Interviewer: The target is a Roadblock/LC7 domain-containing protein from Hymenobacter: MSAATSQPEKVIQLIKAELPGLRVVAAIDVASGKCLASYCRPRAPAAEWVAEHHATTVRQQQLALQAWPGRPEQLTDMLIPMRRHLHLLRVARKGEWFVYLAVKADELSLALAREVLRMAMKRAGC

The starting binder is a nanobody: DVQLVESGGGLVQPGGSLRLSCAASESLSRLGNMAWYRQGPGEQRELVAVIRSDGTPIYADSVKGRFTISRDNAKNMVYLLMSNLRPEDTAVYYCNRFLYGPWGQGTQVTVSS

In silico complex, binder last:
Amino acid sequence: MSAATSQPEKVIQLIKAELPGLRVVAAIDVASGKCLASYCRPRAPAAEWVAEHHATTVRQQQLALQAWPGRPEQLTDMLIPMRRHLHLLRVARKGEWFVYLAVKADELSLALAREVLRMAMKRAGC
Amino acid sequence: DVQLVESGGGLVQPGGSLRLSCAASESLSRLGNMAWYRQGPGEQRELVAVIRSDGTPIYADSVKGRFTISRDNAKNMVYLLMSNLRPEDTAVYYCNRFLYGPWGQGTQVTVSS
């Protein structure tokens, strides 16, 4: 019998249900770059294929924040709007994994995409 | 169980206006963020607008500047004021708690010349 749905799986399910036109969503371990859970539409790049590259980006930003003086800061979001696509990611509260999301720029506004990601992670407890 | 009942749809000419209403069976303060969605003929359901519990609205690009989402916590009502309607706004419109399913029956909006 399957146990409770993991936090990564729950986030993927919430976002997929909310955004049926979603191209790619993946939960990725920051340290290893392993894909913990994902969903891809047919003909979209597999989340595993790009997971290591996204994890490298997150690790570099976290390192950059360690060099910043003052109170500790945590990376929360990276928002990467492009000509035809919108990529964004949000780091879980403990900083150990993140959720990456890709949609077409003409199908979802940045503001709505960010809110979907934020609230899905909040509801999953991360 | 929360019941959400949409109303106010209808047939309207391009450039016209409609106000959709969503009546909630319990306190909007407890329900939190509310949203309007729509599904056009042969299309997937899309998120149209979110109204946060603090009243902050967030819109899809296709409706920004034409639609206004609002909430009246005293009356347990969520509204979608649609202005300058276009044929591509033709859809069944659904009200729900943001990030909750399943969906109700919705209210039909038809914009035809």
């Amino acid at each position: 019998m399957s146990a409770a749905t993991s936090q990564p799986e729950k986030v993927i399910q919430l976002i997929k249900a909310e955004l049926p036109g979603l191209r790619v969503v993946a939960a990725i371990d920051v340290a290893s770059g392993k894909c913990l859970a994902s969903y891809c539409r047919p003909r979209a790049p597999a989340a595993e294929w790009v997971a290591e590259h996204h994890a490298t980006t997150v690790r570099q930003q976290q390192l950059a924040l360690q060099a910043w003086p003052g109170r500790p800061e945590q990376l929360t979001d990276m928002l990467i709007p492009m000509r035809r696509h919108l990529h964004l990611l949000r780091v879980a509260r403990k900083g150990e994994w993140f959720v990456y999301l890709a949609v077409k720029a003409d199908e979802l506004s940045l503001a709505l995409a960010r809110e979907v990601l934020r609230m899905a992670m909040k509801r999953a407890g991360c | 169980d929360v019941q959400l009942v949409e109303s106010g749809g209808g047939l309207v000419q391009p450039g016209g206006s409609l106000r959709l209403s969503c009546a909630a069976s319990e306190s909007l303060s407890r329900l939190g963020n509310m949203a309007w969605y729509r599904q056009g003929p042969g299309e997937q359901r899309e998120l149209v607008a979110v109204i946060r519990s603090d009243g902050t609205p967030i819109y899809a690009d296709s409706v920004k500047g034409r639609f206004t989402i609002s909430r009246d916590n005293a009356k347990n009502m969520v509204y979608l004021l649609m202005s300058n309607l276009r044929p591509e706004d033709t859809a069944v419109y659904y009200c729900n708690r943001f990030l909750y399913g399943p969906w109700g029956q919705g209210t039909q909006v038809t914009v035809s010349s």

Designer: Every structure and binding outcome here is computed rather than measured.

Interviewer: Numbering the nanobody sequentially, what do V50I, Y59S and L99F do together?

Designer: The variant is predicted to bind more weakly than the starting design, which stays our reference. Ile50 adds target Glu115 to its Leu112 contact, and Phe99 newly reaches target Leu14 and Val116, but Ser59 loses a backbone hydrogen bond to target Ser109. No single mutation can be blamed.

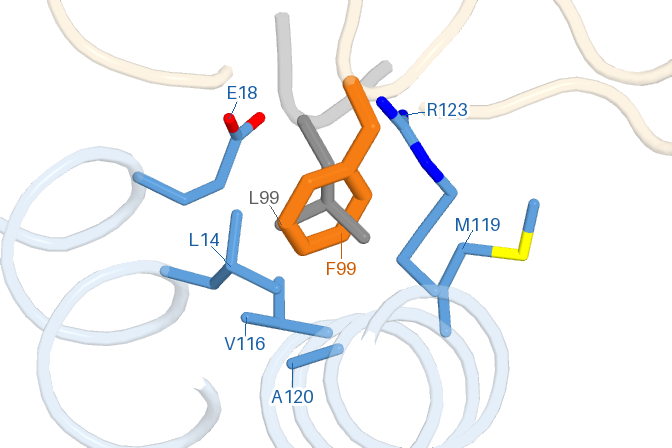
L99F is shown with the old side chain gray, the new one orange, and target Leu14, Glu18, Val116, Met119, Ala120 and Arg123 blue. Throughout, dashed lines are the polar contacts of just the one model drawn; only those that persist from model to model count as bonds in the text.

Interviewer: What about F98W, in CDR3?

Designer: It is predicted to be severely damaging. Binder Phe98 rests against target Glu18, Glu115, Val116 and Met119, whereas the tryptophan variant has no reliable placement. The larger ring may not fit among these helical residues.

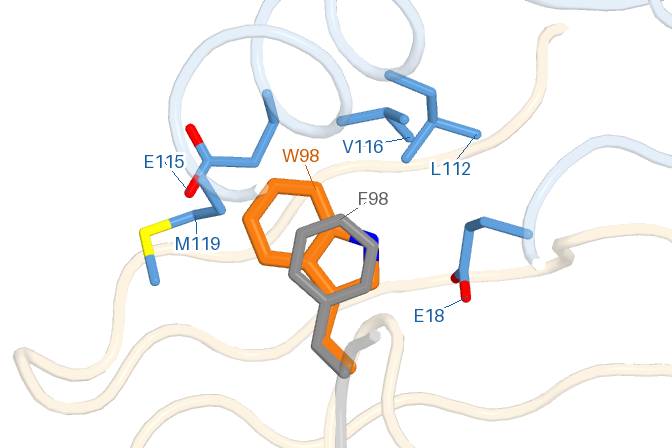
F98W is overlaid on the reference pose beside target Glu18, Leu112, Glu115, Val116 and Met119.

Interviewer: And V50L, in CDR2?

Designer: This variant is predicted to bind more weakly. Binder Val50 touches target Leu112, while leucine meets target Glu115 instead. Exchanging a nonpolar partner for a charged one probably suits a hydrophobic side chain poorly.

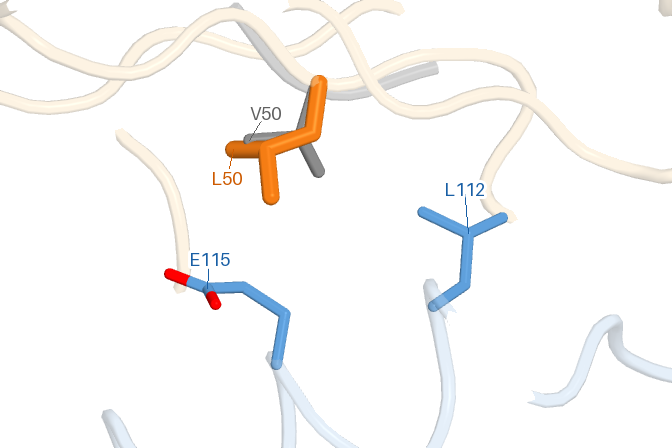
V50L appears with target Leu112 and Glu115.

Interviewer: How do N33D, I58V and F98L fare together?

Designer: They are predicted to be advantageous, and this variant becomes the reference. In CDR1, Asn33 hydrogen-bonds to target Glu115; Asp33 instead forms a salt bridge with target Arg118 and touches Met119, despite Glu115's nearby negative charge. Binder Val58 keeps target Ala111 and Leu112 but drops Glu115. Binder Leu98 retains only target Met119 from phenylalanine's partners and gains a backbone hydrogen bond to Arg123. The salt bridge may help, but the three effects cannot be separated.

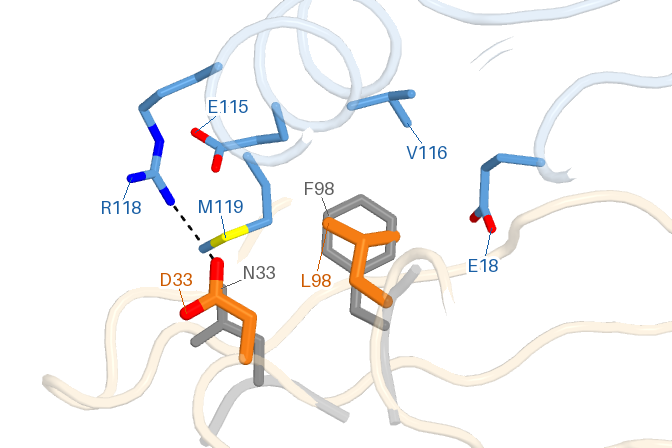
F98L and N33D are shown with target Glu18, Glu115, Val116, Arg118 and Met119.

Interviewer: What does L99A do in CDR3?

Designer: The mutation is predicted to be damaging. Binder Leu99 lies against target Glu18, Met119, Ala120 and Arg123. Alanine packs against Met119 alone, and the backbone hydrogen bond moves from Glu18 to Arg123. Binder Tyr59 and Asp61 also lose target Ser109. A methyl group seems too small for this space.

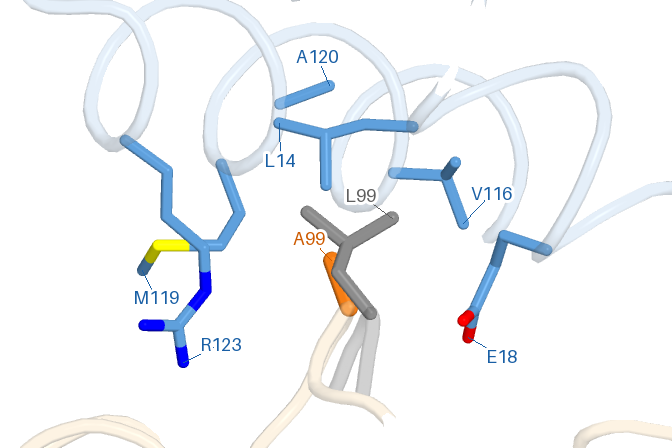
L99A sits among target Leu14, Glu18, Val116, Met119, Ala120 and Arg123.

Interviewer: And L31S with R97K and L98K?

Designer: That variant is predicted to bind far more weakly, with no dependable pose. Binder Leu31 and Arg97 have no consistent target contacts in the reference, whereas Leu98 touches target Met119. A charge replacing that leucine is a plausible cause, though it is not isolated.

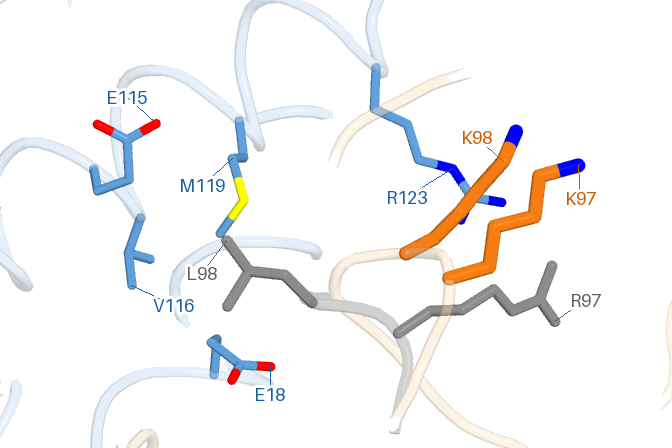
L98K and R97K appear with target Glu18, Glu115, Val116, Met119 and Arg123.

Interviewer: What happens with L99I?

Designer: The nanobody is predicted to bind more tightly, so the mutation joins the reference. Ile99 keeps leucine's packing partners and adds target Leu14 and Val116, while its backbone hydrogen bond shifts from target Glu18 to Arg123. Binder Arg97 also comes against Arg123, despite their like charges. Isoleucine branches nearer the backbone, which may fit this largely nonpolar patch better.

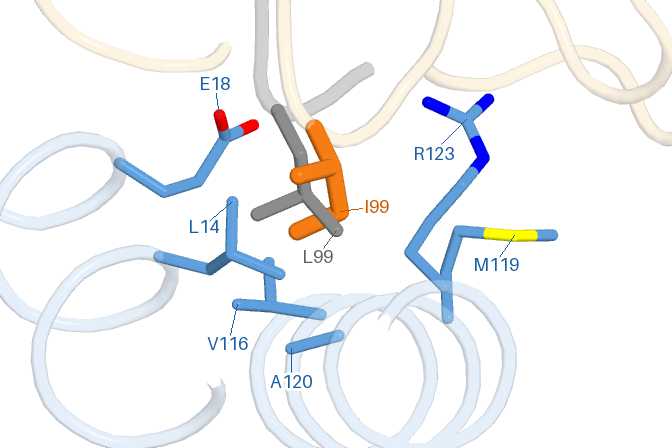
L99I is drawn with target Leu14, Glu18, Val116, Met119, Ala120 and Arg123.

Interviewer: How about Y100K, next door?

Designer: It is predicted to be tolerated, with little change, so the reference keeps tyrosine. Binder Tyr100 touches and hydrogen-bonds to target Ala17 and Glu18, while lysine touches only target Leu14. The contacts do not explain why that exchange costs so little.

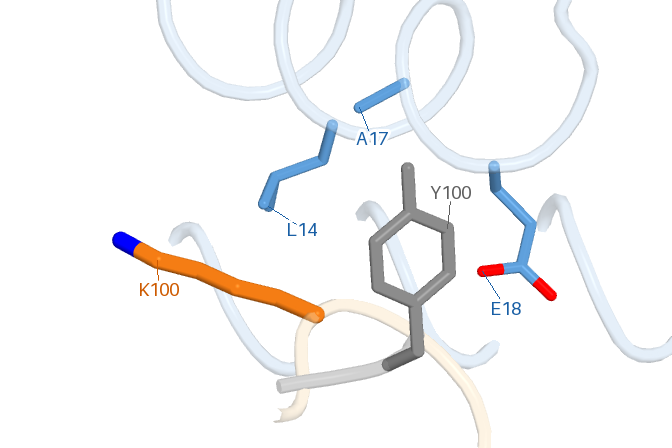
Y100K is shown beside target Leu14, Ala17 and Glu18.

Interviewer: And L98E?

Designer: Glutamate there is predicted to be highly damaging, leaving no convincing pose. Binder Leu98 now lies against target Glu115 and Met119. A carboxylate would probably be repelled by the first and poorly hydrated beside the second.

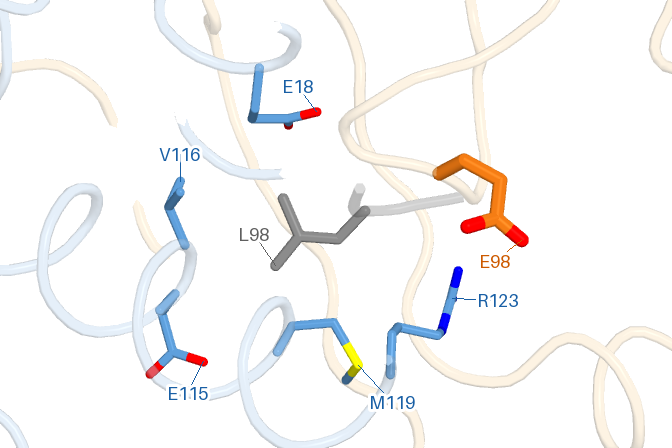
L98E is laid onto the reference pose near target Glu18, Glu115, Val116, Met119 and Arg123.

Interviewer: What comes of combining R52L, R97S and L98F?

Designer: The combination is predicted to bind much more weakly and cannot be placed reliably. It removes binder Arg52's salt bridge to target Glu115, shortens the side chain touching target Arg123, and restores Phe98. Since the starting design accommodates phenylalanine, the lost salt bridge is a reasonable but unproven suspect.

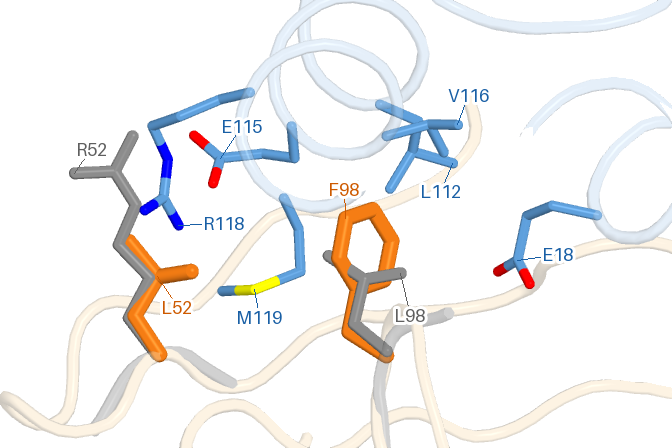
L98F and R52L are overlaid on the reference pose with target Glu18, Leu112, Glu115, Val116, Arg118 and Met119.

Interviewer: What about V58Y, in CDR2?

Designer: That is predicted to be damaging. In the current reference, binder Val58 touches target Ala111, Leu112 and Glu115. Tyrosine loses Leu112, although binder Arg52 gains packing against target Arg118. As with V50L, giving up Leu112 may be the cost.

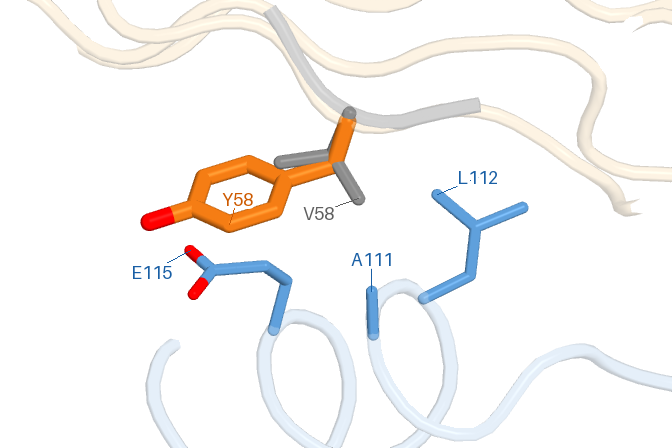
V58Y appears beside target Ala111, Leu112 and Glu115.

Interviewer: And D33H, in CDR1?

Designer: With histidine, the nanobody is predicted to bind more weakly. Contact with target Met119 remains, but the salt bridge to target Arg118 becomes a hydrogen bond. This suggests that the charge pair outweighs aspartate's repulsion from target Glu115.

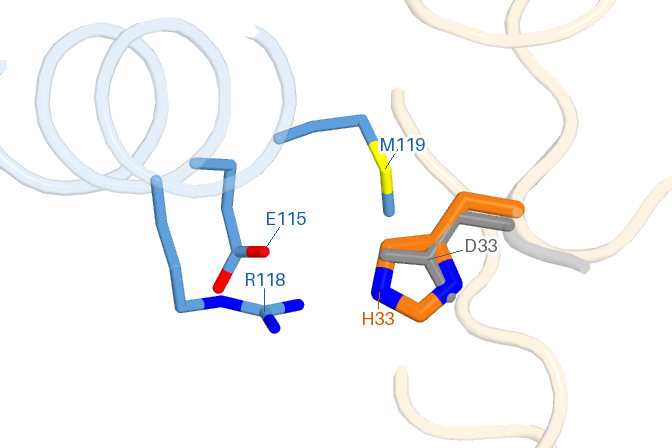
D33H is drawn with target Glu115, Arg118 and Met119.

Interviewer: How does V50F fare?

Designer: It is predicted to be strongly damaging. Binder Val50 sits against target Leu112, and with phenylalanine no trustworthy pose emerges. The ring probably crowds the target helix.

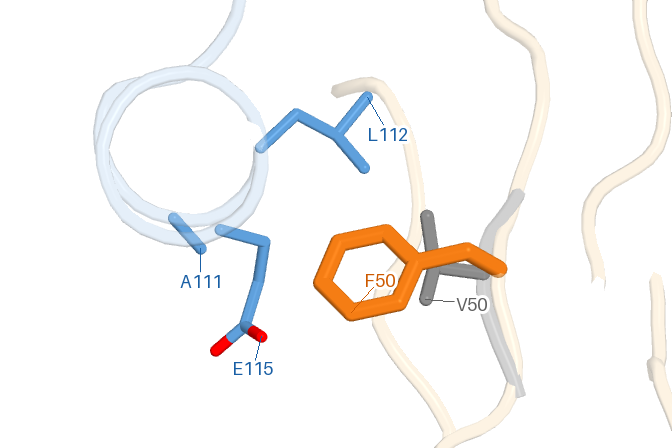
V50F is superimposed on the reference pose beside target Ala111, Leu112 and Glu115.

Interviewer: What does Y100H do?

Designer: This mutation is predicted to be advantageous and enters the reference. His100 preserves tyrosine's hydrogen bonds to target Glu18 and the Ala17 backbone, but no longer packs against Ala17. Binder framework residue Arg45 gains a hydrogen bond to that backbone, while Ile99 loses its packing against target Arg123. The smaller ring may give Arg45 room.

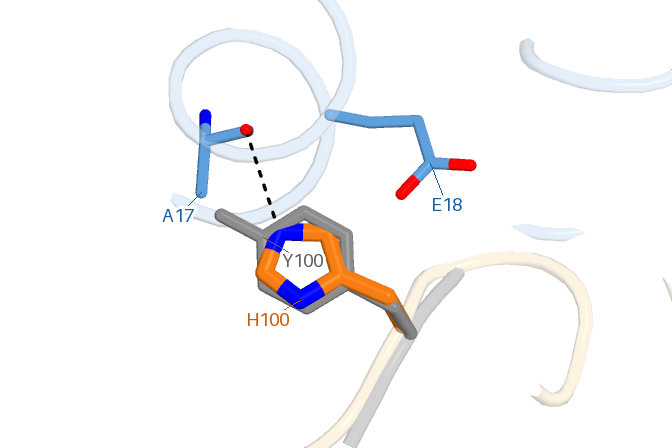
Y100H is shown with target Ala17 and Glu18.

Interviewer: And S53G, in CDR2?

Designer: Glycine is predicted to be tolerated, making no real difference, and is not carried forward. Neither residue keeps in touch with the target, which probably explains it.

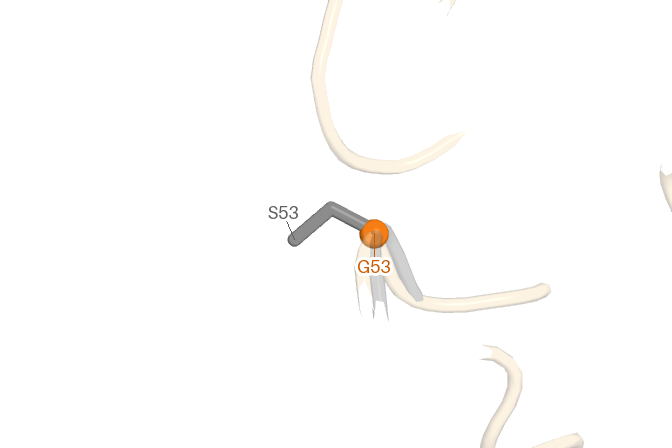
S53G is shown with no target residue near enough to draw.

Interviewer: What about L98Y?

Designer: The variant is predicted to bind far more weakly. Binder Leu98 touches target Glu115 and Met119, with a backbone hydrogen bond to Arg123; tyrosine leaves the placement uncertain. Its ring and hydroxyl may be too long or too polar here.

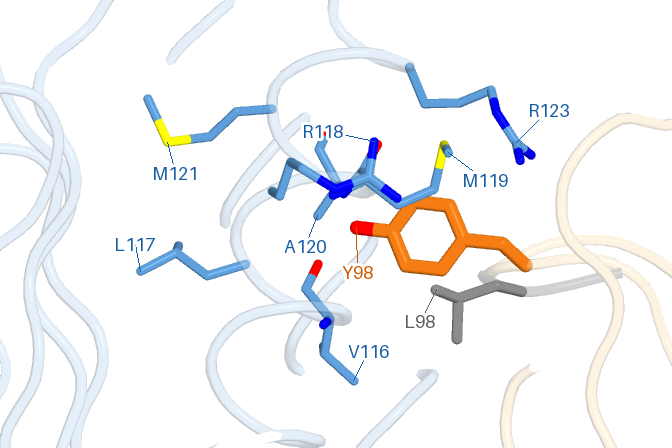
L98Y is overlaid on the reference pose near target Val116, Arg118, Met119, Ala120 and Arg123.

Interviewer: Which design comes out best overall?

Designer: The one carrying N33D, I58V, F98L, L99I and Y100H, which has a confidently modelled interface and is predicted to bind far more tightly than the start: DVQLVESGGGLVQPGGSLRLSCAASESLSRLGDMAWYRQGPGEQRELVAVIRSDGTPVYADSVKGRFTISRDNAKNMVYLLMSNLRPEDTAVYYCNRLIHGPWGQGTQVTVSS

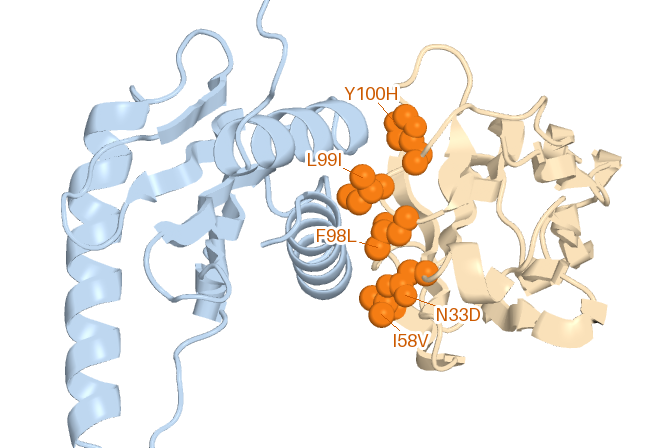
The final complex shows the target pale blue, the binder pale orange and the mutated side chains as orange spheres.

Interviewer: So what does this target want from a binder?

Designer: The predictions favor modest hydrophobic side chains against its helices. In CDR3, that means Leu98 on target Met119, and Ile99 reaching target Leu14, Val116 and Ala120. Binder Val50 and Val58, with framework Leu47, cover target Leu112.

Around these, they favor binder Asp33 paired with target Arg118, and His100 bonding to target Ala17 and Glu18. Binder Arg52 pairs with target Glu115, Tyr37 bonds to target Glu18, and Tyr59 to target Ser109, though none of these three is tested alone.

They disfavor charge, tyrosine or tryptophan at binder position 98, leucine or phenylalanine at 50, tyrosine at 58, histidine at 33 and alanine at 99.